The starting design is a 71-residue minibinder whose two helices and trailing loop lie across the strands of its target, holo-[acyl-carrier-protein] synthase from Gammaproteobacteria. All structures and outcomes here are computed predictions, plausible but unverified by experiment.

Target sequence: MVLSIGTDIVDVKRIEKIIERRGERFGKRILSPDEMIEWHEKNSSPAFLAKRFAAKEAISKALGTGIGKHVSFQNIIIGNEANGAPKASLKHGADKEMRKFGASKLLLSISDEREYALAFAVLSK

Starting binder sequence: MSMSEAEREASIRRIIRKARRVERANREYRQSGGDPEKERKLERAAASFLADVRELEADSGGRAPVPYPFH

In silico complex, binder last:
């Protein structure tokens, strides 16, 4: 049973420009320490960062809060399942908000598109 | 045949509009406490958004689309 859906769309070139201006500081705002390691292994790809940014934004929208006081980028960790599908782990504020929904599943889809990062998140029972 | 640059821009603008439609439908569904008609409206909006995303992915260099969790 679907409880909530969130979406987000991010222009990769916009992310690239922010990285050029702010460097690792911008990445550190979005990515957990483990995700930072992964980002650097992928040559600090703007597309990688854009996908994680869009995914976390979509999830926060599905939680009903957006990124802010209750849910931070650091509360949401993106990884992959064995089959390569994206998976999110929620911590602290994000985990609390998911429990308030009564959701047991969070489903995540991230596009493989070169110019835009598109993310889609579903909270379900 | 690949999309022209103009066709890609139109597709992106359409996807952005559809994303906003999903967000509105989701808010209405949540506020209704689970109204079945609003659930169906939300599901249709989500399917329409994802169909356009899949089309755009298929154009962007021939890479296989990333699997989506429920369609």
């Amino acid at each position: 049973m679907v409880l909530s859906i969130g979406t987000d769309i991010v222009d990769v070139k916009r992310i690239e420009k922010i990285i050029e201006r702010r460097g690792e500081r911008f990445g550190k705002r979005i990515l957990s320490p483990d995700e930072m390691i992964e980002w650097h292994e992928k040559n600090s790809s703007p597309a990688f960062l854009a996908k994680r940014f869009a995914a976390k934004e979509a999830i926060s929208k599905a939680l009903g809060t957006g990124i802010g006081k209750h849910v931070s980028f650091q509360n949401i960790i993106i990884g992959n399942e064995a089959n390569g599908a994206p998976k999110a782990s929620l911590k602290h504020g994000a985990d609390k908000e998911m429990r308030k929904f009564g959701a047991s599943k969070l489903l995540l889809s991230i596009s493989d598109e070169r110019e835009y990062a598109l993310a889609f998140a579903v909270l379900s029972k | 045949m690949s999309m022209s640059e103009a066709e890609r821009e139109a597709s992106i603008r359409r996807i952005i509009r559809k994303a906003r439609r999903v967000e509105r439908a989701n808010r209405e569904y949540r506020q209704s406490g689970g109204d079945p008609e609003k659930e169906r409206k939300l599901e249709r909006a989500a399917a329409s958004f994802l169909a356009d995303v899949r089309e755009l992915e298929a154009d962007s260099g021939g890479r296989a689309p990333v699997p989506y969790p429920f369609h």

Residues belong to the binder unless marked as the target's. Along the first helix, Arg8 pairs with target Glu113 and Glu115, while Ile12, Ile15 and Ile16 cover target Ile9, Tyr116 and Leu118. Farther on, Asn26 and Tyr29 hydrogen-bond to the target's first strand. The second helix sets Leu42 against target Ile5 and gathers Ala46, Phe49 and Leu50 around target Phe120, which the tail also reaches through Phe70. This design is the initial running best.

Step 1. Carrying phenylalanine in place of Tyr29, isoleucine in place of Phe49 and tryptophan in place of Tyr68, the binder is predicted to bind far worse than the running best. Tyr29 hydrogen-bonds to the backbone of target Val2, Phe49 rests on target Thr7 and Phe120, and Tyr68 meets target Ser109. The variant cannot be placed reliably, and the effects of a missing hydroxyl, a lost ring and a bulkier tail cannot be separated.

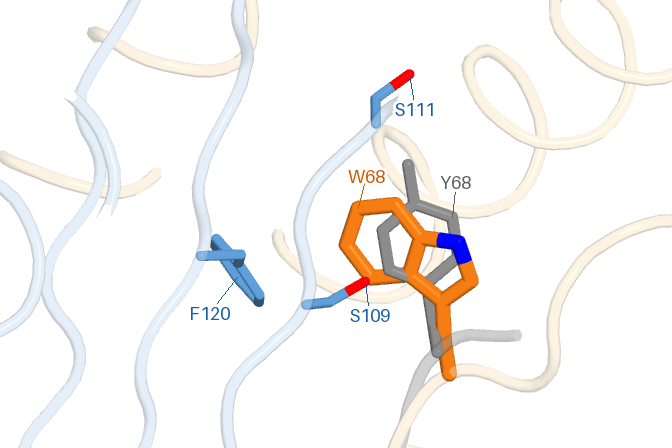
Tryptophan (orange) in place of Tyr68 (gray), with target Ser109, Ser111 and Phe120 in blue. In every panel, a dashed line is a polar contact in that particular model; some don't hold up in repeat predictions, and the text doesn't count them.

Step 2. Bottom line on lysine in place of Arg8 and aspartate in place of Glu23: much poorer predicted binding. Arg8 forms salt bridges with target Glu113 and Glu115, and Glu23 with target Lys61. Both replacements keep the charge but shorten the reach, which may be why no dependable pose emerges.

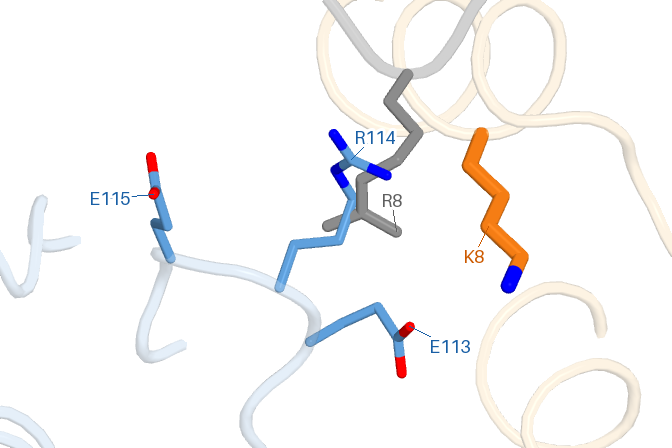
Lysine in place of Arg8, beside target Glu113, Arg114 and Glu115.

Step 3. Here's the takeaway for serine in place of Arg8: modelled binding deteriorates sharply. With this change alone, the binder's position becomes uncertain. Serine is short and neutral, so the likely cost is the salt bridges to the two target glutamates.

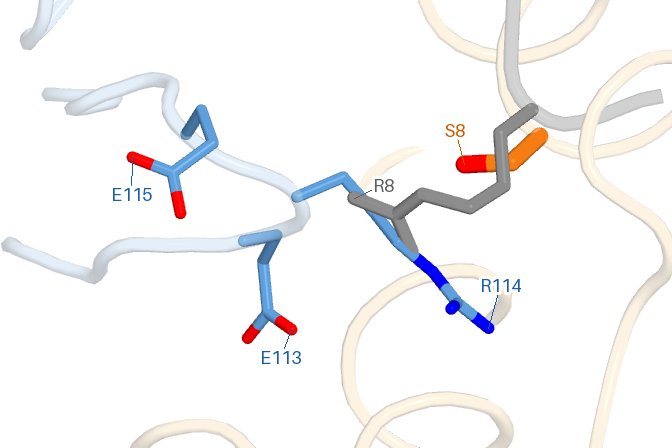
Serine in place of Arg8, with target Glu113, Arg114 and Glu115.

Step 4. Carrying arginine in place of Ser2, the binder is expected to bind about like the running best. Neither side chain holds a lasting contact with the target from this spot in the opening loop, and the change is not kept.

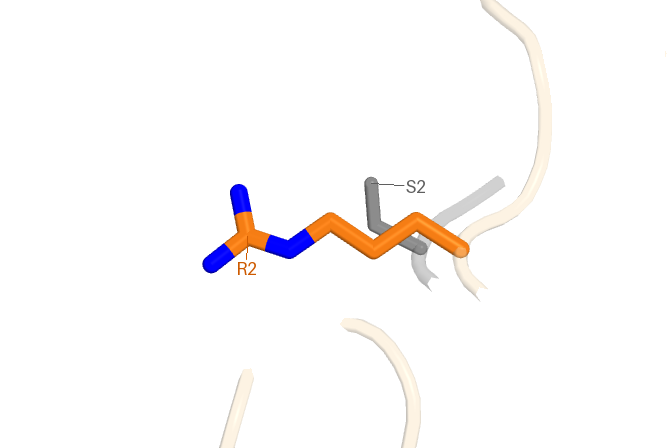
Arginine in place of Ser2, with no target residue near enough to draw.

Step 5. Bottom line on lysine in place of Arg8, by itself: far poorer computed binding. The complex again has no well-defined arrangement, so this change could account for step 2 without the aspartate. Positive charge alone appears insufficient. Arginine's broad guanidinium group can donate hydrogen bonds in several directions, and probably spans target Glu113 and Glu115 in a way lysine's amine cannot.

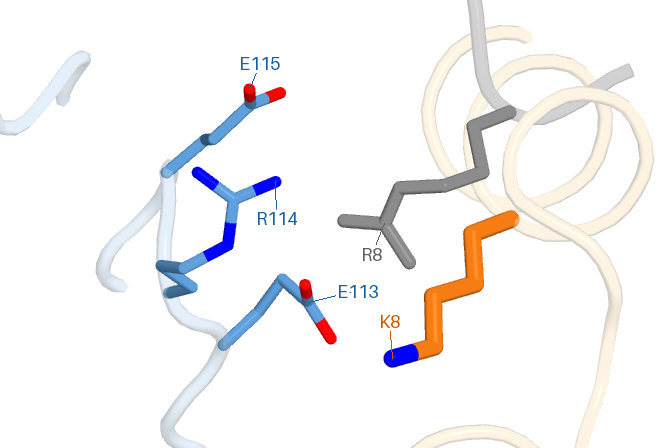
Lysine in place of Arg8, near target Glu113, Arg114 and Glu115.

Step 6. Here's the takeaway for arginine in place of Ser2 and tryptophans in place of Phe49 and Val66: predicted binding improves. In the tail, Val66 only grazes target Pro86 and Ile110, whereas Trp66 lies along target Ser109, Ile110 and Ser111. Trp49 keeps the contacts with target Thr7 and Phe120 and adds target Leu118, which Val53 now also meets, although Val22 leaves target Ile5.

Arg2, which makes little difference alone, sits near the like charge of target Arg114. The gain therefore more plausibly comes from large rings covering the strands, though neither tryptophan is tested separately. All three changes enter the running best.

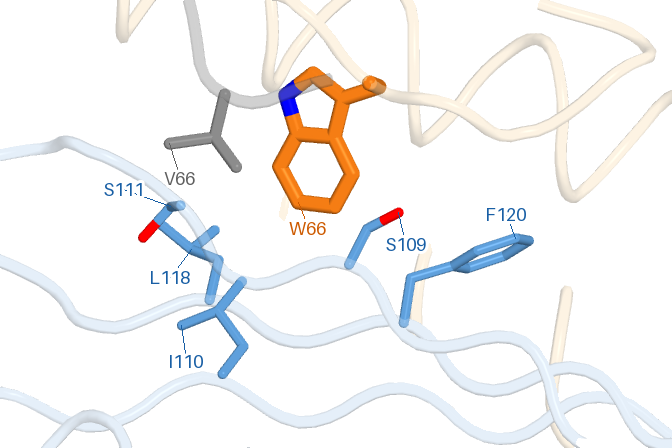
Tryptophan in place of Val66, with the old binder overlaid on the new pose beside target Ser109, Ile110, Ser111, Leu118 and Phe120.

Step 7. Carrying methionine in place of Arg30 and tyrosine in place of Phe70, the binder is predicted to bind worse than the running best. On the first helix, Met30 touches target Phe101 as the arginine does. In the tail, Phe70 rests on target Ile5 and Phe120, but Tyr70 finds no consistent partner. Its hydroxyl may suit that nonpolar patch poorly, though this step alone cannot assign the loss.

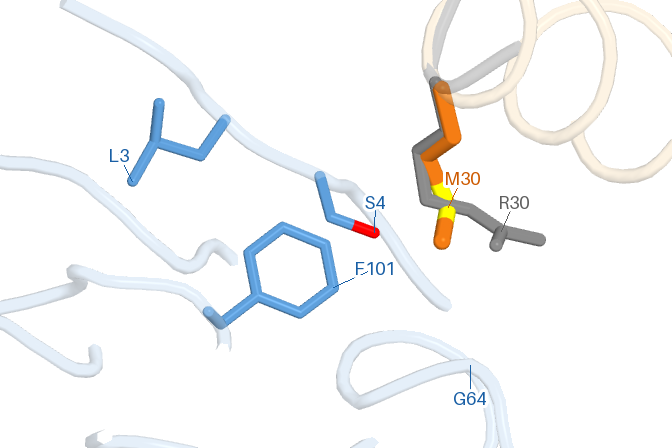
Methionine in place of Arg30, with target Leu3, Ser4, Gly64 and Phe101.

Step 8. Bottom line on arginine in place of Ala47 and asparagine in place of Arg63: improved binding in the model. Position 47, on the second helix, has no regular target contact with either residue, and loop position 63 only brushes target Asp112 before and after. Elsewhere, Ile12, Val22 and Arg30 pick up target Ile9, Ile5 and Ser4 respectively, while Ala46, Trp49 and Phe70 lose target Phe120, Leu118 and Ile5. These exchanges do not clearly explain the gain. Both changes carry forward.

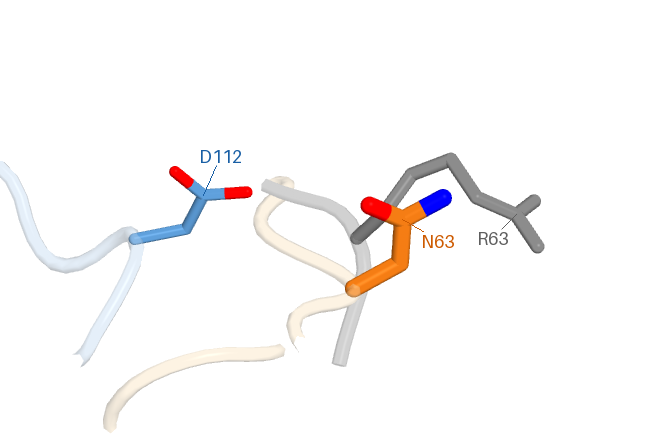
Asparagine in place of Arg63, next to target Asp112.

Step 9. Here's the takeaway for glutamine in place of Glu39: predicted binding deteriorates. Glu39, on the second helix, has no settled contact, and Gln39 only skims target Met1 and Val2. Other contacts shift both ways, with Phe70 regaining target Ile5 as Val22 loses it, for example. The cause of the decline is unclear.

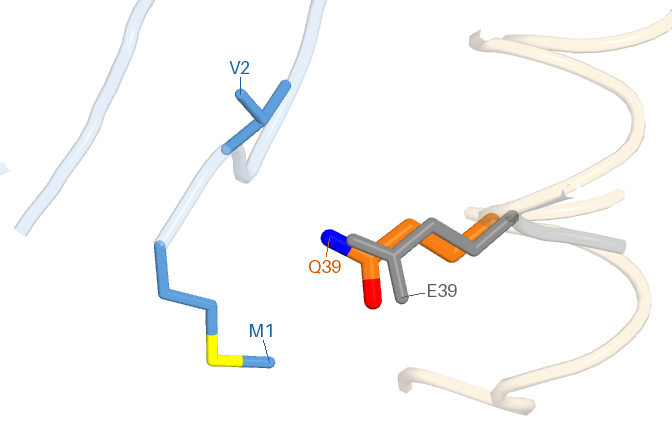
Glutamine in place of Glu39, with target Met1 and Val2.

Step 10. Carrying leucines in place of Arg8 and Ile15 and alanine in place of Pro65, the binder is expected to bind far worse than the running best. Beforehand, Arg8 holds its salt bridges, Ile15 touches target Leu118, and the Pro65 backbone hydrogen-bonds to target Ser109. Afterwards there is no trustworthy pose to inspect. Losing the arginine is the leading suspect given steps 3 and 5, but the other changes may contribute.

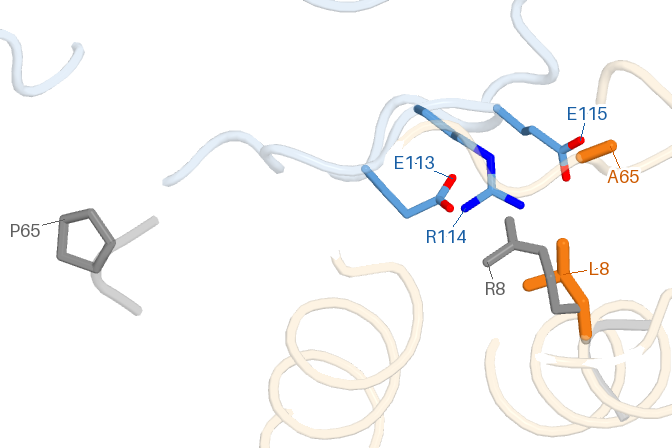
Leucine in place of Arg8 and alanine in place of Pro65, overlaid on the earlier pose with target Glu113, Arg114 and Glu115.

Step 11. Bottom line on isoleucine in place of Leu42: much poorer predicted binding. Both residues contact target Ile5, but Arg30 loses target Ser4, and the tail loses the Pro65 hydrogen bond and Trp66's contact with target Leu118. Ala46 and Ser60 gain contacts with target Phe120 and Arg114. Isoleucine branches closer to the backbone and may shift the second helix, though the contacts only partly explain so large a drop.

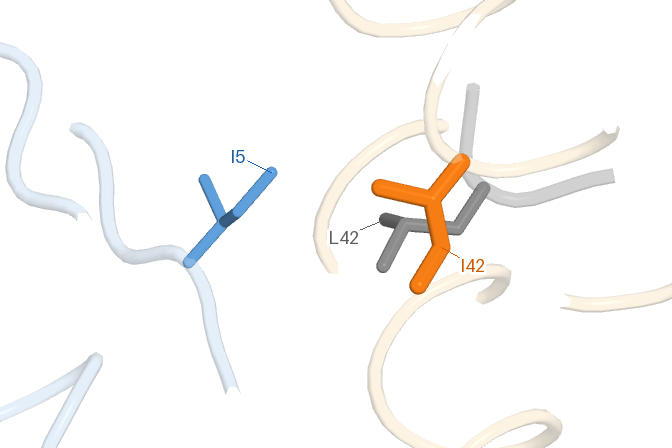
Isoleucine in place of Leu42, beside target Ile5.

Step 12. Here's the takeaway for threonine in place of Asn26 and tyrosines in place of Trp49 and Leu56: computed binding deteriorates steeply. Asn26 hydrogen-bonds to target Ser4 and the backbone of target Ile5, Trp49 covers target Thr7 and Phe120, and Leu56 leans on target Glu113. The variant has no clear placement. Threonine may fail to reproduce the amide's hydrogen bonds, but either tyrosine could also be responsible.

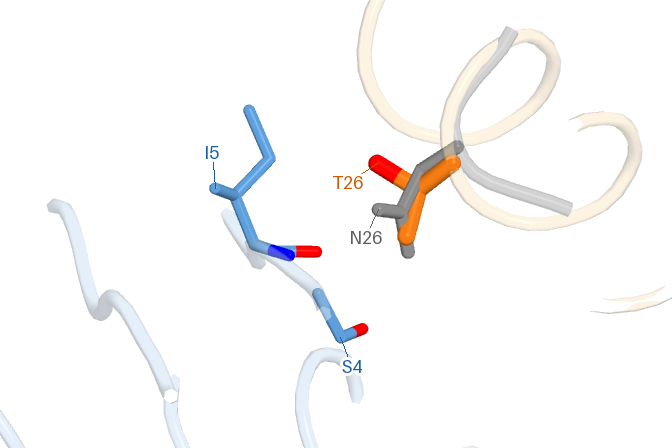
Threonine in place of Asn26, overlaid on the earlier pose with target Ser4 and Ile5.

Step 13. Carrying only methionine in place of Arg30, the binder is predicted to bind much like the running best. Both side chains lie against target Ser4 and Phe101, suggesting that a long, flexible chain matters more here than charge. The Pro65 hydrogen bond disappears at no evident cost. Although the background now differs, this points to Tyr70 as the likelier problem in step 7. Arg30 stays.

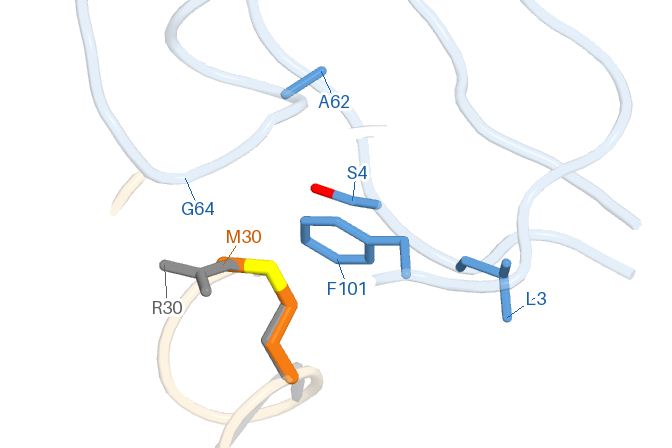
Methionine in place of Arg30, among target Leu3, Ser4, Ala62, Gly64 and Phe101.

Step 14. Bottom line on leucines in place of Ala19 and Tyr29 and alanine in place of Asp59: far poorer modelled binding. On the first helix, Ala19 hardly reaches target Thr7, while Leu19 presses on target Thr7, Asp8 and Ile9. Leu29, however, gives up the hydrogen bond to target Val2 and most of the contact with target Leu3, and Ala59 drops a faint contact with target Arg114. Glu39 takes up a hydrogen bond to the target's Val2 backbone, but Val22 and Arg30 slip off the same strand. Crowding at position 19 and loss of the tyrosine are both plausible causes.

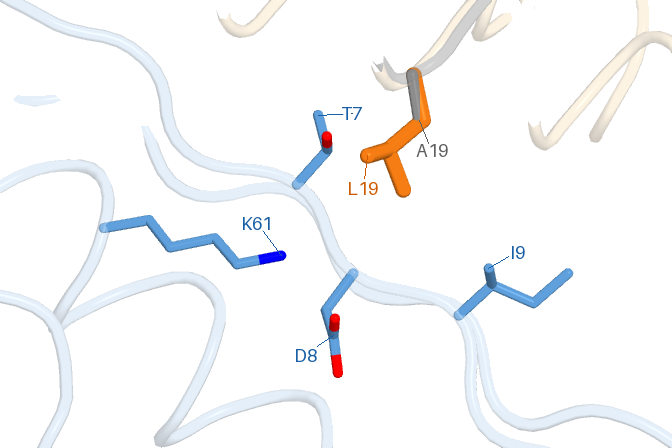
Leucine in place of Ala19, with target Thr7, Asp8, Ile9 and Lys61.

Step 15. Here's the takeaway for phenylalanine in place of Leu42: predicted binding deteriorates severely. Leucine fits against target Ile5, whereas the ring leaves the binder without a convincing pose. Together with step 11, this suggests that the site selects for shape, since both replacements are also hydrophobic.

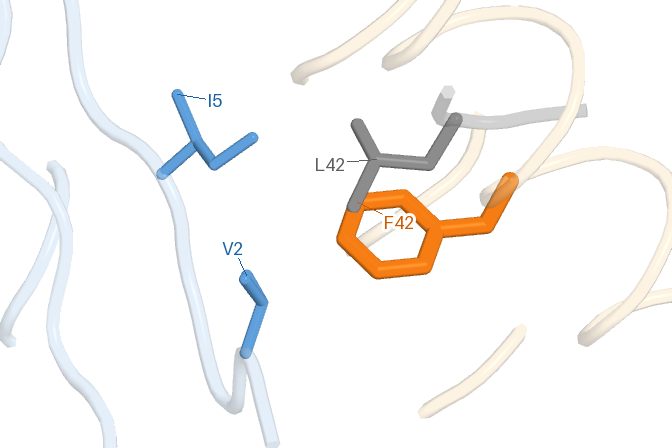
Phenylalanine in place of Leu42, near target Val2 and Ile5.

Step 16. Carrying phenylalanine in place of Leu56, the binder is predicted to bind better than the running best. Phe56, late in the second helix, keeps the contact with target Glu113 and also reaches target Tyr116, so packing between aromatic rings is a likely benefit. Arg8 is no longer close to the like charge of target Arg114, which may also help, although Ser60 and Pro65 lose hydrogen bonds to target Arg114 and Ser109. The change is kept.

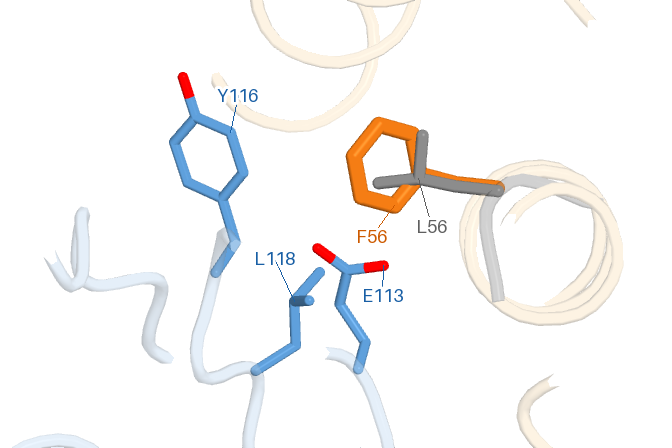
Phenylalanine in place of Leu56, with target Glu113, Tyr116 and Leu118.

Step 17. Bottom line on lysine in place of Arg8, isoleucine in place of Arg30 and valine in place of Tyr68: much poorer expected binding. In the running best, Arg8 bridges the target glutamates, Arg30 lies on target Ser4 and Phe101, and Tyr68 has no persistent contact. The variant's position is unresolved. Lysine alone has a similar effect in step 5, so little can be inferred about the other two changes.

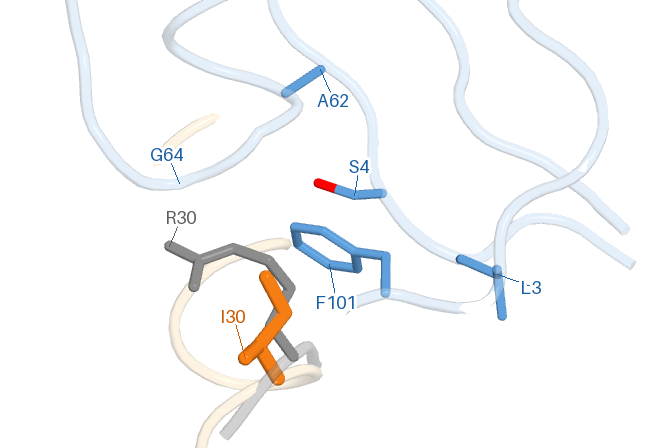
Isoleucine in place of Arg30, overlaid on the earlier pose with target Leu3, Ser4 and Phe101.

The overall best is the design from step 16, predicted to bind far better than the start. It carries Arg2, Trp49 and Trp66 from step 6, Arg47 and Asn63 from step 8, and Phe56.

Final binder sequence: MRMSEAEREASIRRIIRKARRVERANREYRQSGGDPEKERKLERAARSWLADVREFEADSGGNAPWPYPFH

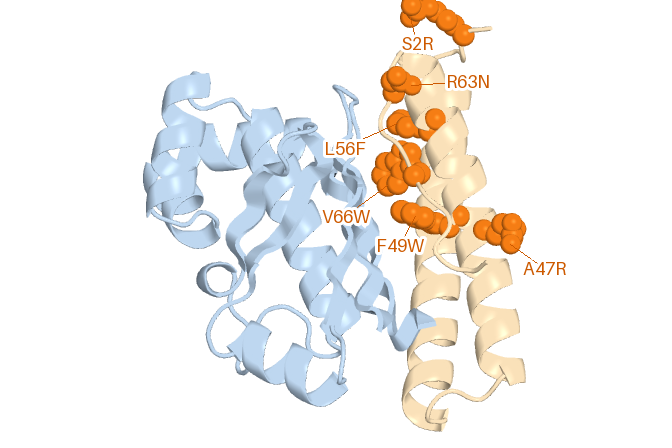
The final complex, with the target in pale blue, the binder in pale orange and the side chains that differ from the start as orange spheres.

Against this target, the predictions favor a hydrophobic face over the strands with polar anchors at both ends. At one end they call for arginine at position 8, facing target Glu113 and Glu115. At the other, Asn26 and Tyr29 hydrogen-bond to the target's first strand, though evidence for their importance comes only from combined changes. Leu42 suits target Ile5, and the untested isoleucines at 12, 15 and 16 cover target Ile9, Tyr116 and Leu118.

The predictions also favor aromatic rings where there is surface to cover. The clearest case is Phe56 against target Tyr116. Trp49 on target Thr7 and Phe120, and Trp66 across target Ser109 to Ser111 and Leu118 to Phe120, are supported only as part of a group. Position 30 accepts either arginine or methionine. The predictions argue against replacing Arg8, even with lysine, against isoleucine or phenylalanine at 42, against glutamine at 39 and, less certainly, against tyrosine at 70.